Mutating an antibody Fv against a bacterial Holliday junction resolvase

Target, Holliday junction resolvase: MVNGKQKGSAGERELAGKLREHGFTARRSQQFCGAAGDSDVLCTELAEYHIECKRVEKLNVDNAMDQSLRDCKDKTPIVCHRRNHKPWLVTMYLEDWLKLVKNER

Starting Fv, numbered sequentially along each chain: VH: EVQLVESGGGLVQPGGSLRLSCAASGFSVYNYAMHWVRQAPGKGLEWVAAISVEFGLIYYADSVKGRFTISADTSKNTAYLQMNSLRAEDTAVYYCSRIVEGKNGDVWGQGTLVTVSS VL: DIQMTQSPSSLSASVGDRVTITCRASQDVYDAVAWYQQKPGKAPKLLIYSADNLDSGVPSRFSGSRSGTDFTLTISSLQPEDFATYYCQQLVDYPYTFGQGTKVEIK

Computed backbone of the complex, before any changes:
């Protein structure tokens, strides 16, 4: 069994790479920043979001969103997550998604 | 299969212009960042420009900013590099690339030679 | 711009030798470094992504490592097909700069 830190690190690399293939400026956060509140993946073009990354087969979406909310400060909390052989998904609060949809008009 | 084919290279005088094409097959240029990378004869690789059509992102190396324009035509599934005010130091093989980290690997074309000479 | 300083610029080695190539970033690039192999007249081929992950189909004699801003490509036992030029590239911020390359030649 891979330890949780090593497993999360691999998923963060995978997500950063996915964002880069779309042209975004993305990288993993440094694990040694010392403070909770840093995104797992940093993306310059998406600076308004706090990104938690979960690369797991069974996700407790409520717990993951609670973690993202706890750490997001003044950013919008999201969770990017993926299972083996499935596309990446993003979970966000409904109200945050509605703001995006309304503002694109 | 995923493939990139560059064209449009040739001999041009300093101050002239050329447009390079990068025809893609096996994927849509709408969905992936497309990059241009050049290599002067006997020299190393130099990143030149990138575009994401889907997300409206465009970046240039300082050495070409203001002279080169990257674009794409999704209906032709082709990326372009418009090169104006060409200089001798722009002489290189120009590659287009879909830079992708991981199992699918990156995809590079064969390159097209641009020679800027009097 | 982030500079990638690669060393050595060339080296001579025999089949079976252990080869080490280094690349130093001018600022923190975290683990966002790729390594490429290029043979004459060909496009570059990805070997290593994210500093230490082998790309699919790359022989296990290739490995990558990171210590701070120093990155290393190692070929544990050089094979005849490994004589080529190798490049590092940072992918943390545009422009996505390359090292100047290392030519590996037959001794």
């Amino acid at each position: 069994m891979v330890n949780g830190k090593q497993k999360g690190s691999a998923g963060e690399r995978e997500l950063a790479g996915k964002l880069r293939e779309h042209g975004f400026t993305a990288r993993r956060s440094q694990q040694f920043c010392g403070a909770a509140g840093d995104s797992d993946v940093l993306c310059t073009e998406l600076a308004e979001y706090h990104i938690e990354c979960k690369r797991v087969e069974k996700l407790n979406v409520d717990n993951a969103m609670d973690q993202s909310l706890r750490d997001c400060k003044d950013k919008t909390p999201i969770v990017c997550h993926r299972r083996n052989h499935k596309p990446w998904l993003v979970t966000m609060y409904l109200e945050d998604w509605l703001k995006l949809v309304k503002n694109e008009r | 299969e995923v493939q990139l084919v560059e064209s449009g290279g040739g001999l041009v005088q300093p101050g002239g212009s050329l447009r390079l094409s990068c025809a893609a097959s096996g994927f849509s240029v709408y969905n992936y960042a497309m990059h241009w990378v050049r290599q002067a004869p006997g020299k190393g690789l130099e990143w030149v420009a990138a575009i994401s059509v889907e997300f409206g992102l465009i970046y240039y190396a300082d050495s070409v900013k203001g002279r080169f324009t990257i674009s794409a035509d999704t209906s032709k599934n082709t990326a372009y590099l418009q090169m104006n005010s060409l200089r001798a130091e722009d002489t290189a093989v120009y590659y287009c690339s879909r830079i992708v980290e991981g199992k699918n690997g990156d995809v590079w074309g064969q390159g097209t030679l641009v020679t800027v000479s009097s | 711009d982030i500079q990638m300083t690669q060393s050595p610029s060339s080296l001579s080695a025999s089949v079976g030798d252990r080869v080490t190539i280094t690349c130093r970033a001018s600022q923190d690039v975290y683990d966002a470094v790729a390594w490429y192999q290029q043979k004459p007249g060909k496009a570059p081929k990805l070997l290593i992504y994210s500093a230490d992950n082998l790309d699919s189909g790359v022989p296990s004699r290739f490995s990558g490592s990171r210590s701070g801003t120093d990155f290393t490509l190692t070929i544990s036992s050089l094979q005849p097909e490994d004589f080529a030029t190798y490049y590092c590239q940072q992918l943390v911020d545009y422009p996505y700069t390359f090292g100047q390359g290392t030519k590996v030649e037959i001794k």

Structures and effects alike were computed, not measured, by comparing predicted interfaces.

Step 1. Heavy-chain Tyr59→Gly (CDR-H2) was paired with light-chain Tyr30→Leu (CDR-L1). Tyr59 had hydrogen-bonded to target Glu45, while Tyr30 had hydrogen-bonded to target Arg27 and lain against it and Gln30. The predicted outcome was a large loss of binding. The variant could not be placed reliably; losing either tyrosine's contacts may have been responsible.

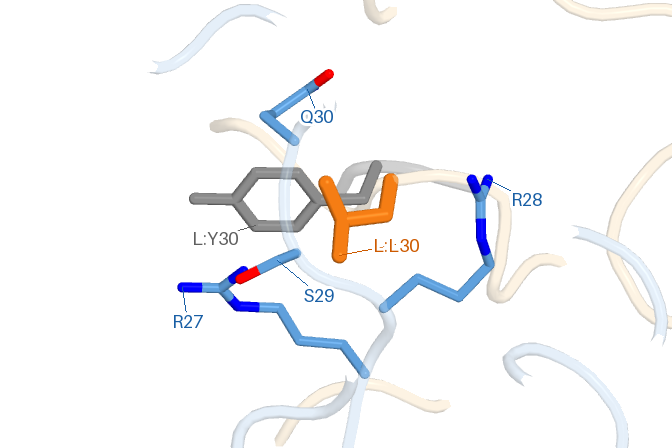
Light-chain Tyr30→Leu overlaid on the earlier pose near target Arg27 and Gln30, with the old side chain gray, the new orange and target residues blue. These views use one predicted model apiece and draw its polar contacts as dashes; the discussion ignores those that don't recur across predictions.

Step 2. Light-chain Tyr30→Asp alone replaced the ring beside target Arg27 and Gln30. Compared with the starting design, the variant showed a gain in predicted affinity and became the reference. Asp30 formed a salt bridge with target Arg28 and hydrogen-bonded to its backbone and to Gln31, while light-chain Asp28 paired with Arg27. A carboxylate probably suited this arginine-bearing strand better than a ring.

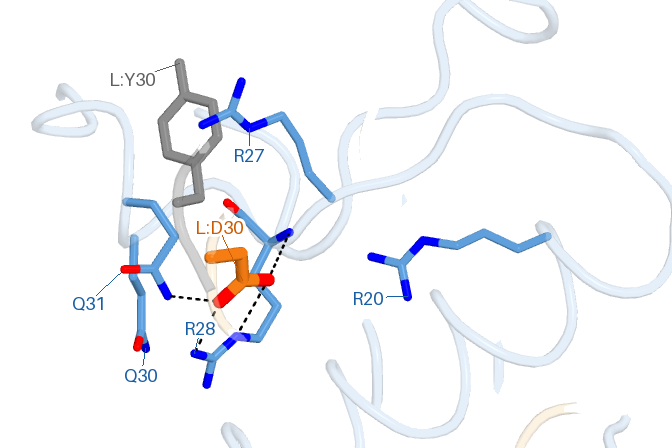
Light-chain Tyr30→Asp beside target Arg27, Arg28 and Gln31.

Step 3. Heavy-chain Glu54→Lys and Ile99→Asn accompanied light-chain Asp30→Tyr and Asp31→Glu. The heavy-chain residues had grazed target His22 and Glu21, respectively; Asp30 had paired with target Arg28, and Asp31 with Arg13. The variant was expected to bind far more weakly than the reference. Tyr30 and Glu31 offered only packing, and light-chain Asp28 let go of Arg27, so lost salt bridges plausibly contributed.

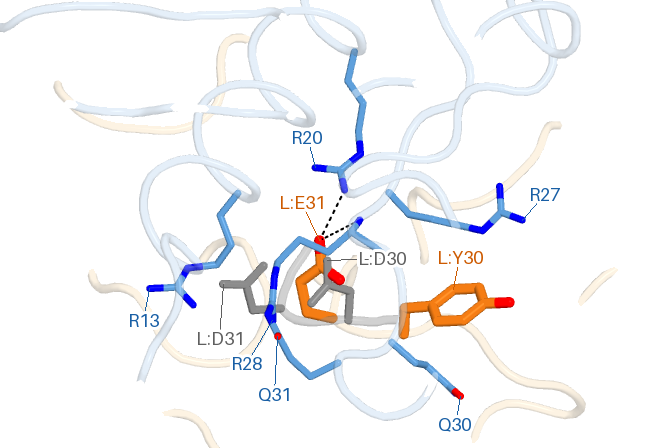
Light-chain Asp30→Tyr and Asp31→Glu near target Arg13, Arg27 and Arg28.

Step 4. Light-chain Ser50→Tyr and Asn53→Thr changed CDR-L2 residues that had no lasting target contact. Predicted binding improved, and both were carried forward. Tyr50 lay against Arg13, on a target helix, and hydrogen-bonded to its backbone, whereas Thr53 only grazed it. The ring probably reached surface that serine could not, although this step did not separate the mutations.

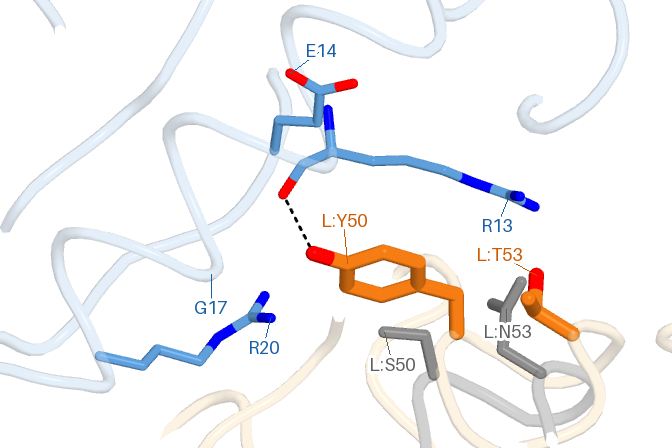
Light-chain Ser50→Tyr and Asn53→Thr near target Arg13 and Gly17.

Step 5. Heavy-chain Ala33→Leu and Ser52→Thr joined light-chain Ala32→Leu and Tyr50→Val. Ala33 and Ser52 had hydrogen-bonded to the backbones of target Glu21 and His22, respectively; Ala32 had brushed target Arg20, and Tyr50 had covered Arg13. With these in place, modelled binding fell sharply. Leu33, Thr52 and Leu32 packed against the target, but both hydrogen bonds disappeared and Val50 lost Arg13. Added bulk may have disturbed a close backbone fit.

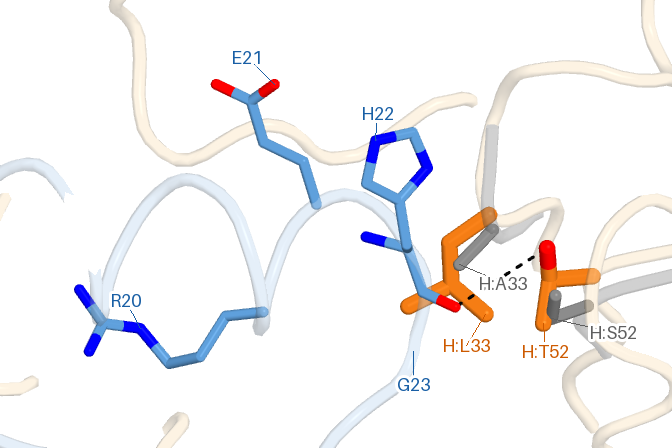
Heavy-chain Ala33→Leu and Ser52→Thr near target Glu21, His22 and Gly23.

Step 6. Heavy-chain Leu57→Phe came with light-chain Val29→Thr. Leu57 had rested on target loop residues Gly23 and Phe24; Val29 had no persistent contact. The predicted outcome was no real change in binding, and the reference stood. Phe57 also reached target Glu45, Thr29 stayed clear, and heavy-chain Tyr59 took over the Gly23 backbone hydrogen bond from light-chain Tyr94. This loop apparently accepted either hydrophobic side chain.

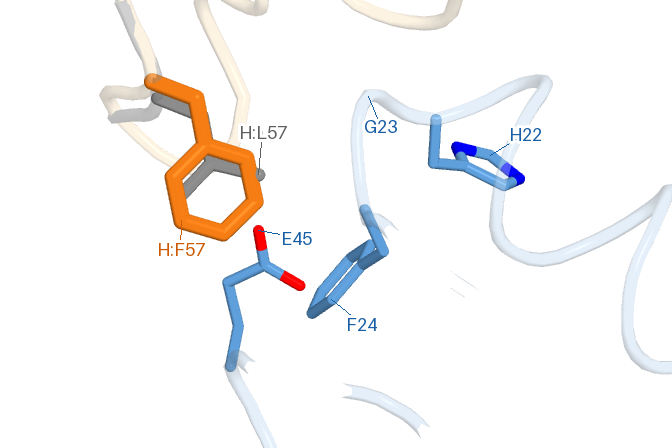
Heavy-chain Leu57→Phe beside target Gly23, Phe24 and Glu45.

Step 7. Heavy-chain Asn31→His altered a CDR-H1 residue whose backbone hydrogen-bonded to target His22. Against the reference, predicted affinity was essentially unchanged, and the mutation was not kept. The bond survived, presumably because it did not need the side chain. Heavy-chain Glu101 traded its salt bridge with target Arg20 for a backbone hydrogen bond with Glu21.

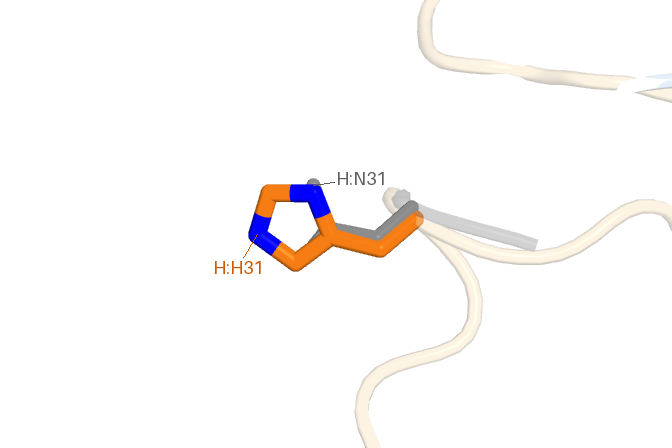
Heavy-chain Asn31→His, with no target residue near enough to draw.

Step 8. Light-chain Asp30→Tyr, this time alone, removed the carboxylate paired with target Arg28. The variant was expected to bind more weakly than the reference. Tyr30 regained its original contacts with target Arg27 and Gln30, but the salt bridges of both Asp30 and light-chain Asp28 vanished. Asp30 thus seemed to support its neighbour as well.

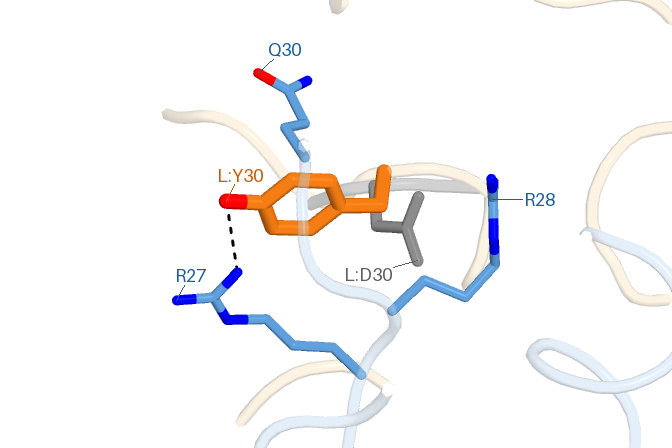
Light-chain Asp30→Tyr near target Arg27, Arg28 and Gln30.

Step 9. Heavy-chain Tyr59→Thr was combined with light-chain Val92→Leu (CDR-L3). Tyr59 had hydrogen-bonded to target Glu45, and Val92 had leaned on Arg27. Predicted binding deteriorated greatly. Leu92 still met Arg27, but Thr59 was out of contact. As in step 1, shortening residue 59 was a plausible cause, though never an isolated one.

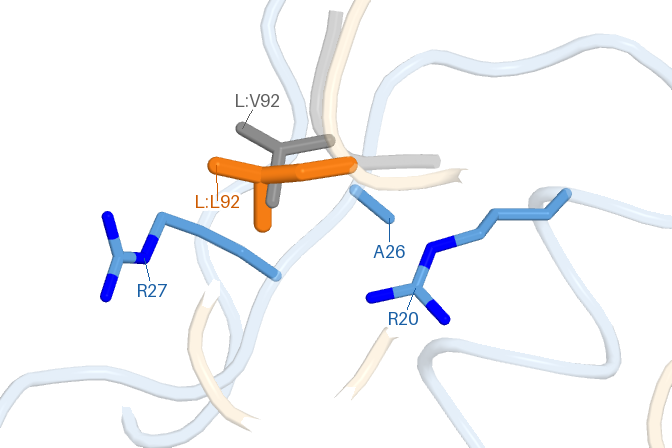
Light-chain Val92→Leu near target Arg20, Ala26 and Arg27.

Step 10. Light-chain Asp30→Gln substituted a neutral amide for the acid facing target Arg28. With it in place, predicted binding fell. Gln30 kept the hydrogen bond to the Arg28 backbone and packed against both Arg27 and Arg28, but could form no salt bridge. The charge itself therefore appeared to matter.

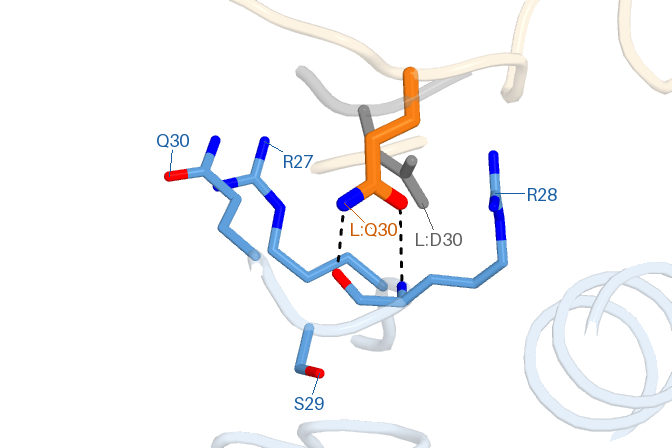
Light-chain Asp30→Gln beside target Arg27 and Arg28.

Step 11. Light-chain Tyr50→Ser removed the ring lying on target Arg13, leaving Thr53 in place. The computed outcome was a loss of binding. Ser50 hardly reached Arg13 and lacked the backbone hydrogen bond, which suggested that tyrosine had supplied much of the gain in step 4.

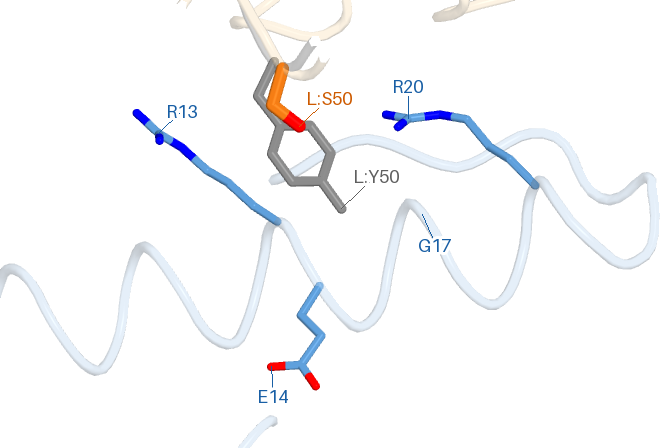
Light-chain Tyr50→Ser near target Arg13 and Gly17.

Step 12. Light-chain Asp30→Tyr and Tyr50→Ser together replaced the partners of target Arg28 and Arg13. Compared with the reference, the variant showed a large loss of predicted affinity. Tyr30 returned to Arg27, light-chain Asp28 lost its salt bridge, and Ser50 only skimmed Arg13. The penalty exceeded either single reversion, consistent with separate contributions.

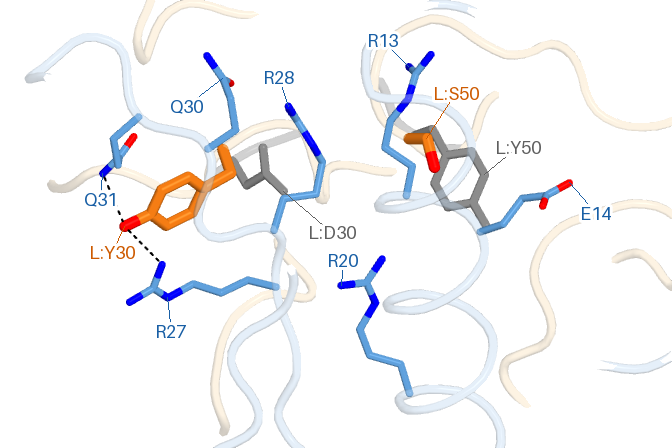
Light-chain Asp30→Tyr and Tyr50→Ser near target Arg13, Arg27 and Arg28.

Step 13. Heavy-chain Ala33→Tyr and Leu57→Trp accompanied light-chain Leu91→Glu and Val92→Ile. Ala33 had bonded to the target's Glu21 backbone, Leu57 had covered Gly23 and Phe24, Leu91 had grazed Arg20 and Ala26, and Val92 had met Arg27. The variant was expected to bind far more weakly. No dependable binding geometry emerged. Crowding at residue 33 would echo step 5, but any of the mutations could have contributed.

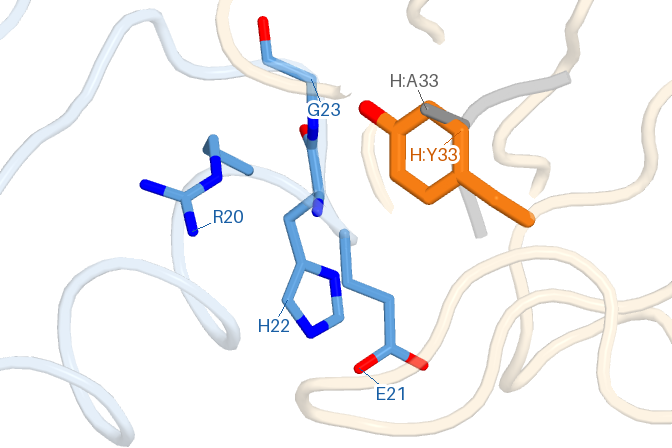
Heavy-chain Ala33→Tyr near target Glu21, His22 and Gly23.

Step 14. Heavy-chain Asn104→Arg joined light-chain Asp28→Glu, Asp31→Gly and Tyr94→Phe. Asn104 had brushed target Glu21, Asp28 had paired with Arg27, Asp31 with Arg13 and Arg28, and Tyr94 had bonded to the Gly23 backbone. Modelled binding deteriorated severely. Arg104 and Gly31 made no lasting contact, Glu28 touched Arg27 without a salt bridge, and Phe94 lacked the bonding hydroxyl. Weakened charge pairing was a likely contributor.

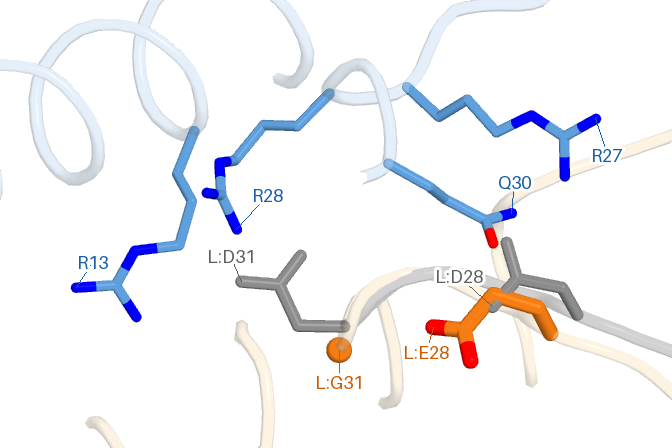
Light-chain Asp28→Glu and Asp31→Gly near target Arg13, Arg27 and Arg28.

Step 15. Heavy-chain Glu101→Phe came with light-chain Asp31→Gln, Tyr50→Glu and Tyr94→His. Glu101 had paired with target Arg20, Asp31 with Arg13 and Arg28; Tyr50 had covered Arg13, and Tyr94 had bonded to Gly23. With these in place, predicted binding stayed level, and the reference remained. Phe101 only grazed target Glu21 and Gln31 merely packed on Arg13, but Glu50 took over Arg20, light-chain Asp30 paired with Arg13, and His94 hydrogen-bonded to Thr25. The replacement partners may have offset the losses.

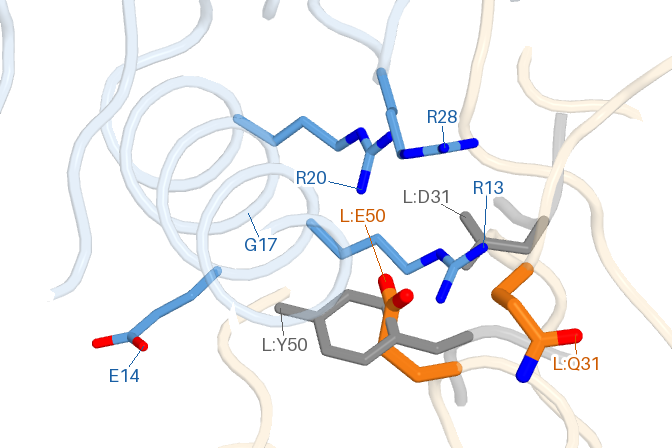
Light-chain Tyr50→Glu and Asp31→Gln near target Arg13, Arg20 and Arg28.

Step 16. Heavy-chain Glu54→Arg and Leu57→Phe (CDR-H2) were combined with Lys103→Pro and Asn104→Gly (CDR-H3). Leu57 had rested on target Gly23 and Phe24, Glu54 and Asn104 had grazed His22 and Glu21, and Lys103 had no regular contact. The predicted outcome was a gain in binding, and all were carried forward. Only Phe57 touched the target consistently, extending to Glu45, while heavy-chain Tyr59 again took over the Gly23 bond. Similar changes had brought no gain in step 6, so the contacts left this result unexplained.

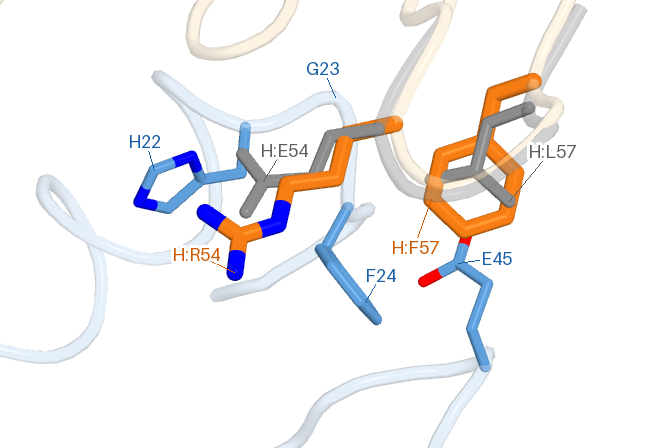
Heavy-chain Leu57→Phe and Glu54→Arg near target His22, Gly23, Phe24 and Glu45.

Step 17. Light-chain Tyr50→Arg and Asp52→Asn changed residues that held target Arg13 by packing and by a salt bridge, respectively. Relative to the reference, predicted affinity was much lower. Arg50 still lay against Arg13, but Asn52 scarcely reached it. Adding positive charge while removing an acid probably made CDR-L2 a poor match for arginine.

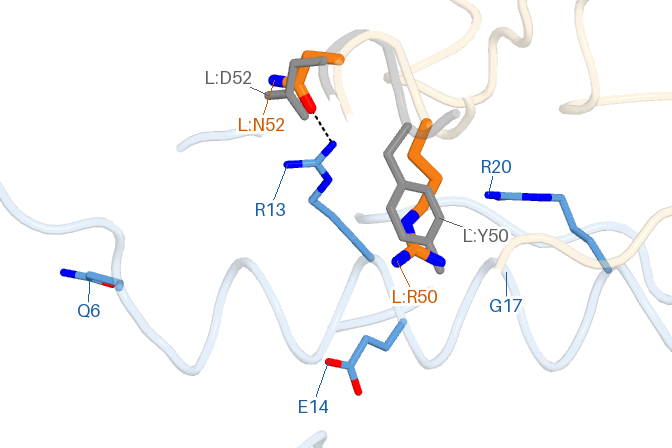
Light-chain Tyr50→Arg and Asp52→Asn near target Arg13.

Step 18. Light-chain Asp52→Pro alone replaced the acid paired with target Arg13. The variant was expected to bind more weakly than the reference. Pro52 made no sustained contact. The missing salt bridge was a likely reason, although proline may also have strained the loop.

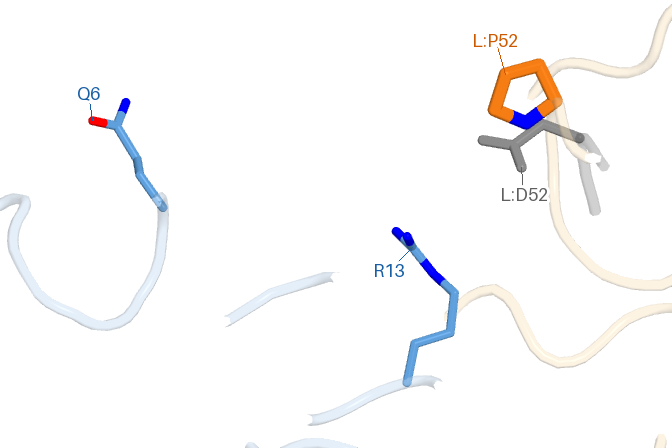
Light-chain Asp52→Pro near target Gln6 and Arg13.

The best design came from step 16 and was predicted to bind far better than the start. It carried light-chain Asp30, Tyr50 and Thr53, and heavy-chain Arg54, Phe57, Pro103 and Gly104.

Final sequence: VH: EVQLVESGGGLVQPGGSLRLSCAASGFSVYNYAMHWVRQAPGKGLEWVAAISVRFGFIYYADSVKGRFTISADTSKNTAYLQMNSLRAEDTAVYYCSRIVEGPGGDVWGQGTLVTVSS VL: DIQMTQSPSSLSASVGDRVTITCRASQDVDDAVAWYQQKPGKAPKLLIYYADTLDSGVPSRFSGSRSGTDFTLTISSLQPEDFATYYCQQLVDYPYTFGQGTKVEIK

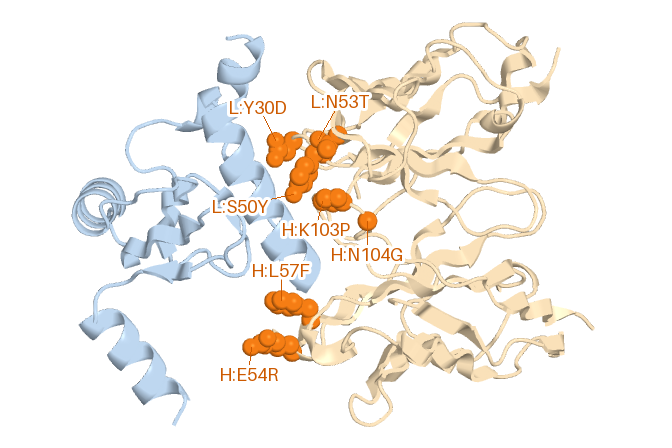
The final complex, with the target pale blue, the binder pale orange and side chains differing from the start as orange spheres.

Above all, the predictions favored an acidic light-chain surface facing the target's arginines: Asp28 for Arg27, Asp30 for Arg28, Asp31 for Arg13 and Arg28, and Asp52 for Arg13. Single mutations best supported Asp30, Asp52 and the Tyr50 ring on Arg13. They argued against a neutral residue at light-chain position 30, serine at 50 and proline at 52; arginine at 50 also looked risky. Acids could apparently be rearranged if the target's arginines kept partners.

On the heavy chain, the predictions favored keeping small Ala33 and Ser52 for backbone hydrogen bonds to target Glu21 and His22, leucine or phenylalanine at 57 over Gly23 and Phe24, and Tyr59 within reach of Gly23 or Glu45. Enlarging residue 33 or shortening residue 59 seemed best avoided, though that evidence came only from combined mutations.